Student: The target is the RNA-binding protein KhpA from the Microgenomates group, or possibly one domain of it: MKNLLEFILIHLVNFPDDVGVEETVGDREDVYTISVNAADIGRIIGKAGNTIQSIRSIAKVRAMKEHRLIRILVKEPEVSEQSLETSLE

The starting design is a 63-residue minibinder: QSRAEAFEKLVEKLMKRGLSPSAAYFVINLLTYDDPDFDFSDFSDEEIEELVEAARELAERIQ

Here is the predicted structure of the unmutated complex.
């Protein structure tokens, strides 16, 4: 699965060296988190989200053939790493 | 039953939904990437539709 996603992404982006896919093994599903150069986010999302939906569709069909449950996430650059989560108390 | 026969049936189903032969081979090559034992049989109509839509979108973008 990871290699499939990387193969698709390196053909879509302008900065293929910045492509990463991280697998996170879960209890019921495996999560694949896509990382790309910030300049390439729009290319992998596509108009109205059509490109990322197409990537998810291919991955879903393959996962069904492998009898697996998966989820695909796109890591937003500088979105969730904000220090706001460090405000405890 | 054979892997080659199942492959050709999948190509035919994709082309019946409007894919060119090259787009059909493209999406199948994606599905089977890094999996030499991939099973080409037993696709639902909904799975075929999803592959057709994905192939149309990705073939334009990878050009």
């Amino acid at each position: 699965m990871k290699n499939l996603l990387e193969f698709i992404l390196i053909h879509l982006v302008n900065f293929p060296d910045d492509v990463g896919v991280e697998e996170t093994v879960g209890d019921r599903e495996d999560v694949y988190t896509i990382s790309v150069n910030a300049a390439d986010i729009g290319r992998i999302i596509g108009k109205a989200g059509n490109t990322i939906q197409s990537i998810r569709s291919i991955a879903k069909v393959r996962a069904m053939k492998e009898h697996r449950l998966i989820r695909i996430l796109v890591k937003e650059p500088e979105v969730s790493e904000q220090s706001l989560e460090t405000s405890l108390e | 039953q054979s892997r080659a026969e199942a492959f050709e049936k999948l190509v035919e189903k994709l082309m019946k939904r409007g894919l060119s032969p090259s787009a059909a081979y493209f999406v199948i090559n994606l599905l089977t990437y890094d999996d030499p034992d991939f099973d080409f049989s037993d696709f639902s109509d909904e799975e075929i539709e999803e592959l057709v839509e994905a192939a149309r979108e990705l073939a334009e973008r990878i050009q």

How does it sit?

Tutor: Its second and third helices and their connecting loop lie against a mostly helical surface. Binder L30 and Y33 meet the target around F7, while binder L31, F43 and L51 gather around target V61. The structures are computed, and every effect on binding is a judgment drawn from a model's rating of the interface, not a measurement.

Student: The first candidate carries the binder mutation F38Y, in that loop. What happens?

Tutor: Predicted affinity is about unchanged. Tyrosine keeps phenylalanine's contact with target K65, adds one with R62 and hydrogen-bonds to the backbone of V61 and R62, without evident benefit. The starting design remains the reference, meaning the best so far.

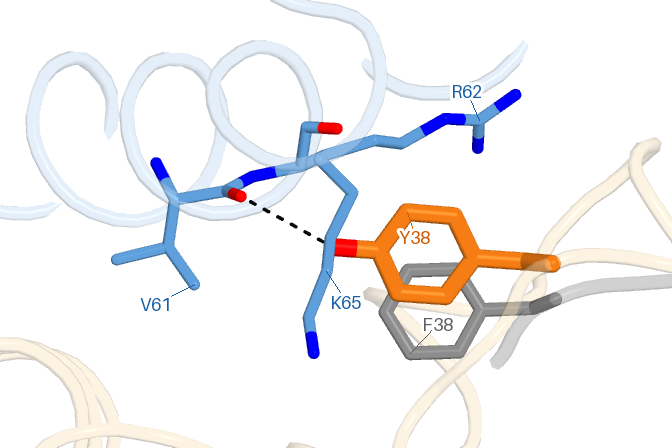
F38Y beside target V61, R62 and K65, with the old side chain gray, the new one orange and target residues blue. Dashes in these pictures mark polar contacts in a single prediction; the discussion ignores those that don't recur across predictions.

Student: What about A54L, in helix 3?

Tutor: Predicted affinity decreases. Leucine touches target S54 and I58, as alanine does. Elsewhere, binder E50 loses its salt bridge to target K60, and binder D34 trades a hydrogen bond to target N3 for a salt bridge to R62, so the fit may shift.

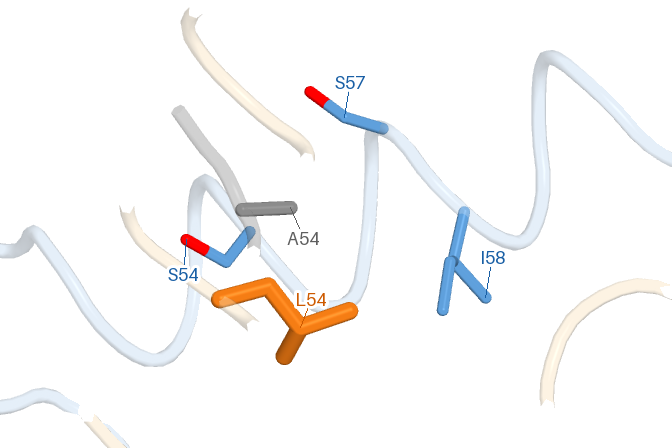
A54L with target S54, S57 and I58.

Student: And A54I?

Tutor: Predicted affinity holds roughly level, so alanine stays. Isoleucine keeps target I58 and exchanges S54 for S57. Since it is as large as leucine, shape seems to matter here beyond size.

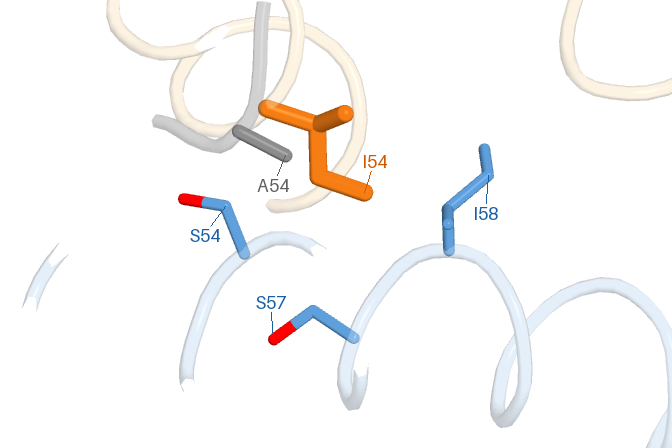
A54I with target S54, S57 and I58.

Student: What does D35E do in the loop?

Tutor: It makes no real difference to predicted affinity. The longer side chain still leaves a negative charge near target E66.

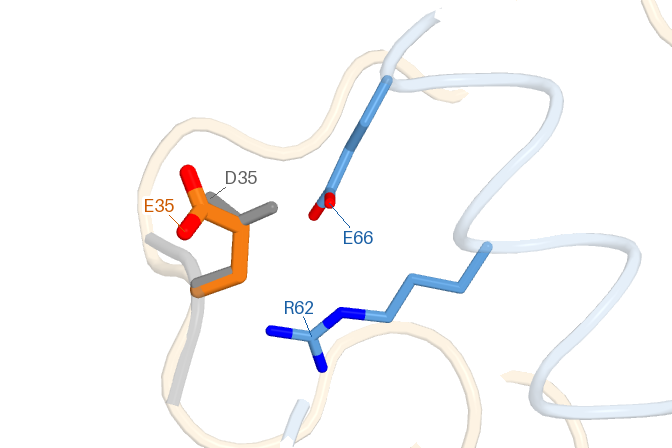
D35E near target R62 and E66.

Student: How does R61I fare in helix 3?

Tutor: Predicted affinity stays much the same. Isoleucine still touches target L12 but gives up hydrogen bonds to T51 and the R43 backbone. Removing a positive charge beside R43 may offset that loss.

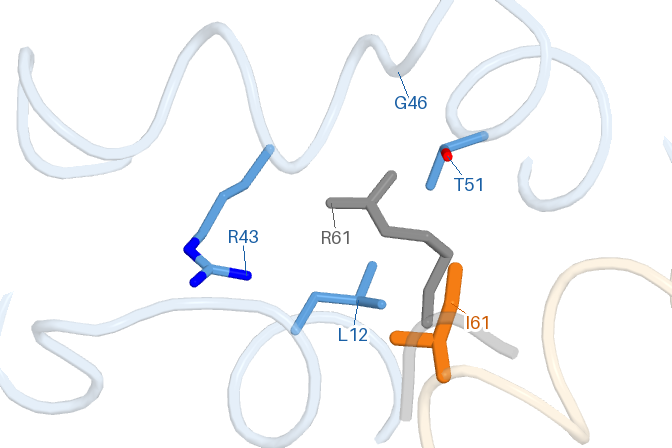
R61I among target L12, R43, G46 and T51.

Student: And E50R, on the same helix?

Tutor: Predicted affinity barely moves. The salt bridge to target K60 gives way to packing against S57, K60 and V61, a gain perhaps cancelled by repulsion between arginine and lysine.

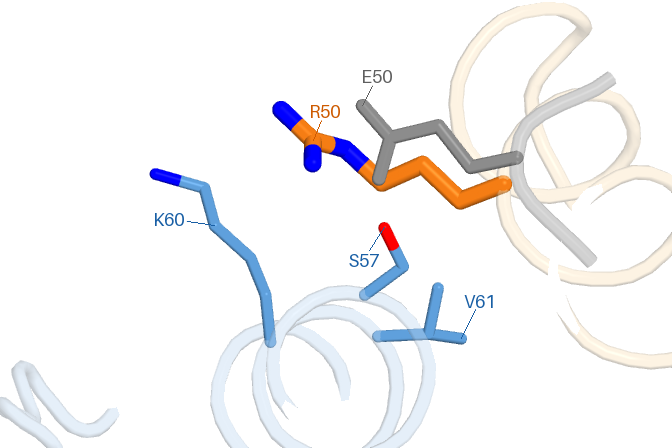
E50R facing target S57, K60 and V61.

Student: What about E50L?

Tutor: Predicted affinity increases, and this candidate becomes the reference. Leucine also gives up the salt bridge to lie against target S57, K60 and V61, but carries no charge. Valine and the hydrocarbon stem of lysine plausibly suit a nonpolar partner. Binder E53 also gains a hydrogen bond to target S57.

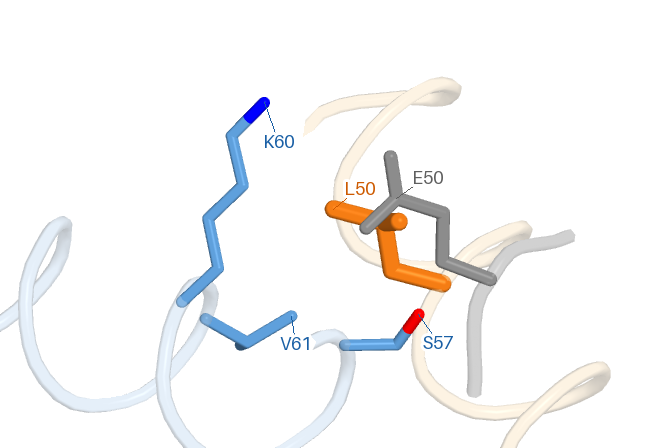
E50L facing target S57, K60 and V61.

Student: What follows from I62M, at the end of helix 3?

Tutor: An increase in predicted affinity, so the mutation is kept. Methionine retains isoleucine's contacts with target I8, H11 and L12 and adds F7. Its longer, flexible chain probably covers this largely hydrophobic patch more fully.

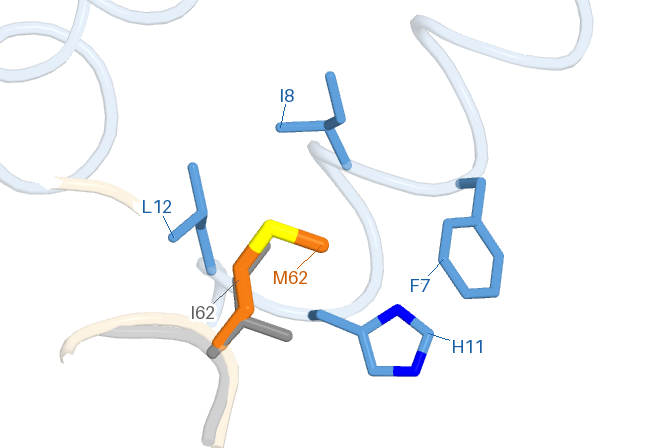
I62M against target F7, I8, H11 and L12.

Student: And L50I?

Tutor: Predicted affinity decreases sharply. Isoleucine keeps target S57 and V61 but loses K60, perhaps because branching next to the backbone alters its reach. The salt bridge from binder E46 to target K60 also goes, as does binder L31's backbone hydrogen bond to target R62.

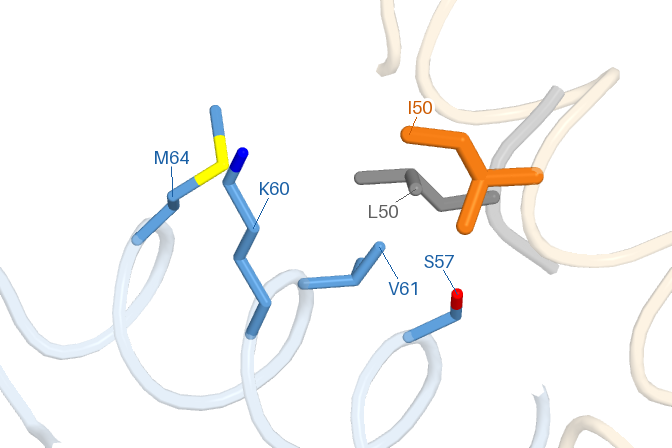
L50I with target S57, K60, V61 and M64.

Student: How about T32S, in helix 2?

Tutor: This increases predicted affinity and joins the reference. Both residues only graze target R62, so local contacts don't explain it. Elsewhere, binder F43 regains contact with target V61, and binder D39 replaces D42 in a backbone hydrogen bond to target K65, suggesting that the loop resettles.

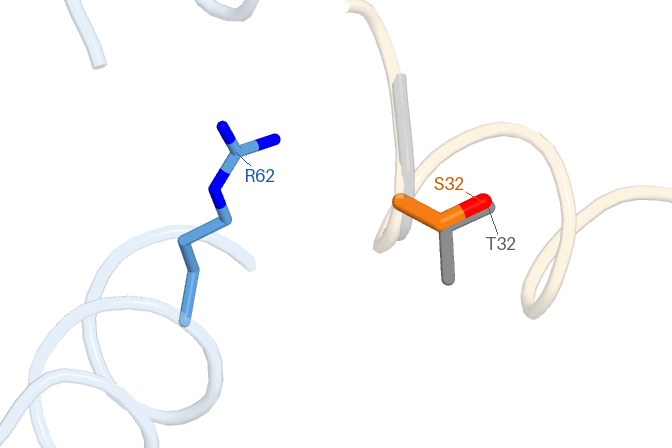
T32S near target R62.

Student: What happens with L51Y, in helix 3?

Tutor: Predicted affinity decreases steeply. Leucine rests on target V61, while tyrosine meets I58 instead. Binder L30 and L31 both lose touch with target I58, and binder E46 loses its salt bridge to target K60. The bulky ring may be crowding its neighbors out of place.

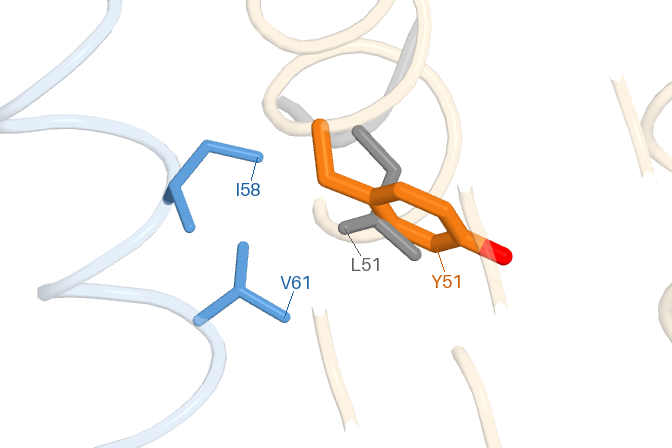
L51Y with target I58 and V61.

Student: What does K9E do in helix 1?

Tutor: Predicted affinity increases, and binder E9 is carried forward. Neither residue has a lasting contact with the target. Reversing the charge might help the binder's fold or overall electrostatics, but that is conjecture.

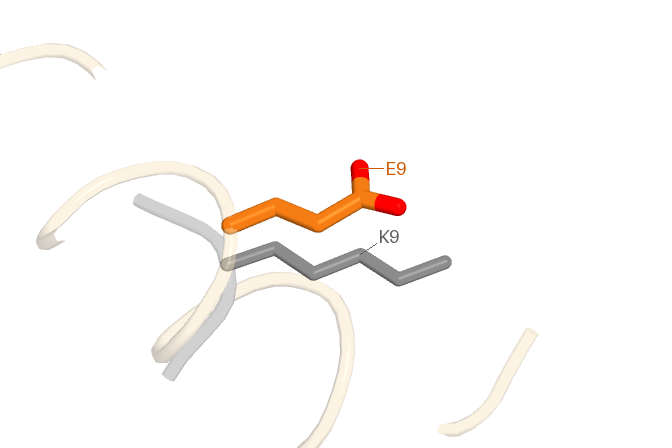
K9E, with no target residue close enough to draw.

Student: And L31K, in helix 2?

Tutor: There is a large decrease in predicted affinity. Leucine rests against target I58, V61 and R62, with a backbone hydrogen bond to R62, whereas lysine keeps only I58. A positive charge is probably costly among nonpolar side chains and next to an arginine.

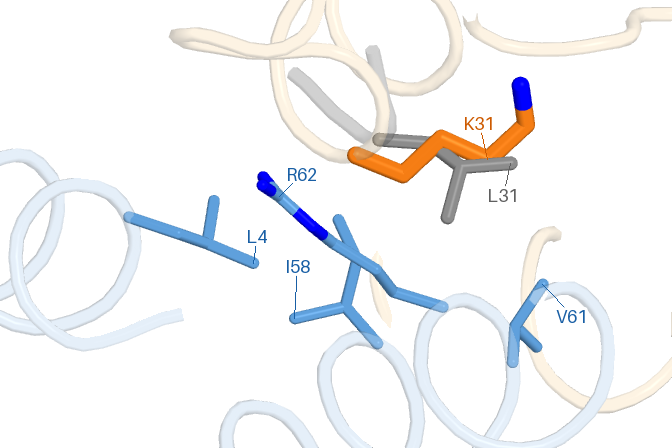
L31K among target L4, I58, V61 and R62.

Student: How does E47R fare in helix 3?

Tutor: It decreases predicted affinity. Arginine touches target V61 and M64, as glutamate does, but brings a positive charge close to K65, which likely repels it. Binder L50 also slips away from target K60.

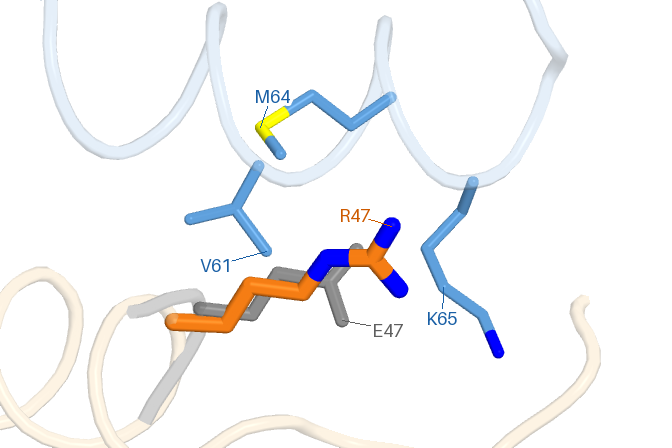
E47R with target V61, M64 and K65.

Student: What does L50I do now that the reference includes T32S and K9E?

Tutor: Predicted affinity decreases again, though less steeply. As before, isoleucine holds target S57 and V61 without reaching K60, and binder E46 loses its salt bridge to that lysine. Seeing this in two backgrounds supports a preference for leucine's shape.

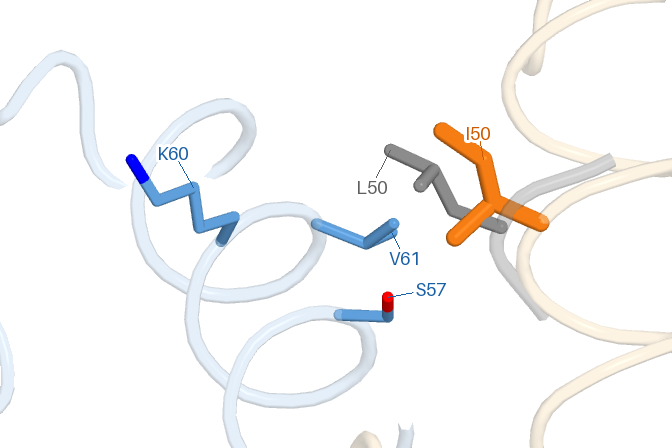
L50I facing target S57, K60 and V61.

Student: And E53M, one turn along the helix?

Tutor: Predicted affinity is essentially steady, so glutamate stays. Methionine gives up the hydrogen bond to target S57 and lies against target Q53, apparently an even trade.

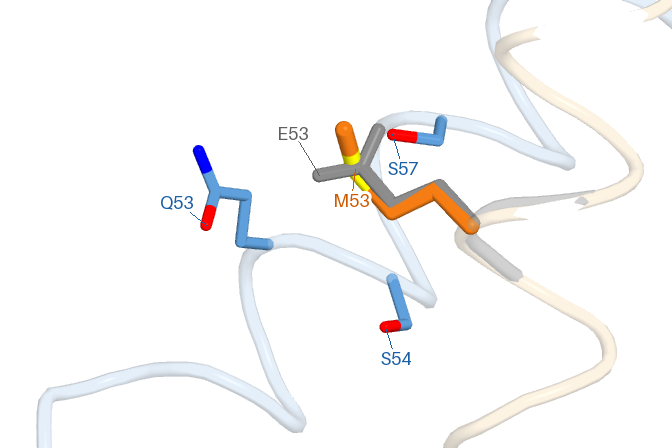
E53M beside target Q53, S54 and S57.

Student: What about L50V?

Tutor: That candidate shows a decrease in predicted affinity. Valine keeps target S57 and V61 but misses K60, and binder L30 and L31 lose target I58. Like isoleucine, valine branches next to the backbone and suits a helix less well than leucine, which may add to the cost.

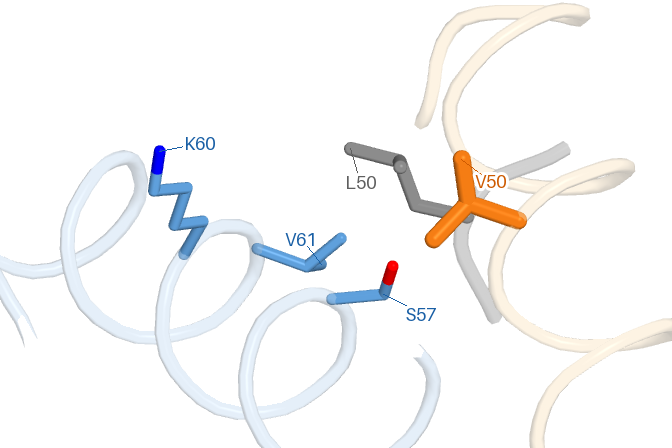
L50V facing target S57, K60 and V61.

Student: Which design is best overall?

Tutor: The one carrying E50L, I62M, T32S and K9E: QSRAEAFEELVEKLMKRGLSPSAAYFVINLLSYDDPDFDFSDFSDEEIELLVEAARELAERMQ

Its predicted affinity is far above that of the starting design, and its interface is modelled with confidence.

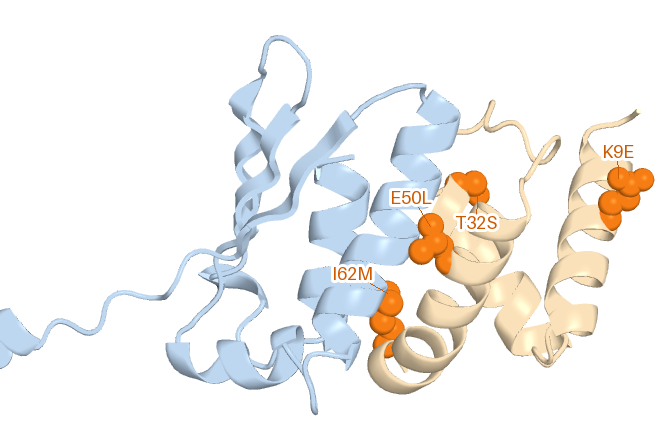
The final complex, with the target pale blue, the binder pale orange and the side chains that differ from the start as orange spheres.

Student: So what does this target want from a binder?

Tutor: The predictions favor well-fitted nonpolar side chains over two patches. Around target I58 and V61, they favor leucine at binder positions 31, 50 and 51, with L50 also reaching target K60. Around target F7, I8, H11 and L12, they favor methionine over isoleucine at binder position 62. Binder L30 and Y33 also cover target F7, though no mutation tests them. Binder S32 and E9 are favored too, for reasons their own contacts don't reveal.

On the binder, the predictions argue against positive charge at positions 31 and 47, near the target's basic residues, and against tyrosine at 51, leucine at 54, and isoleucine or valine at 50. Extra hydrogen bonds from position 38 bring no predicted gain, so adding contacts matters less here than matching shape and charge.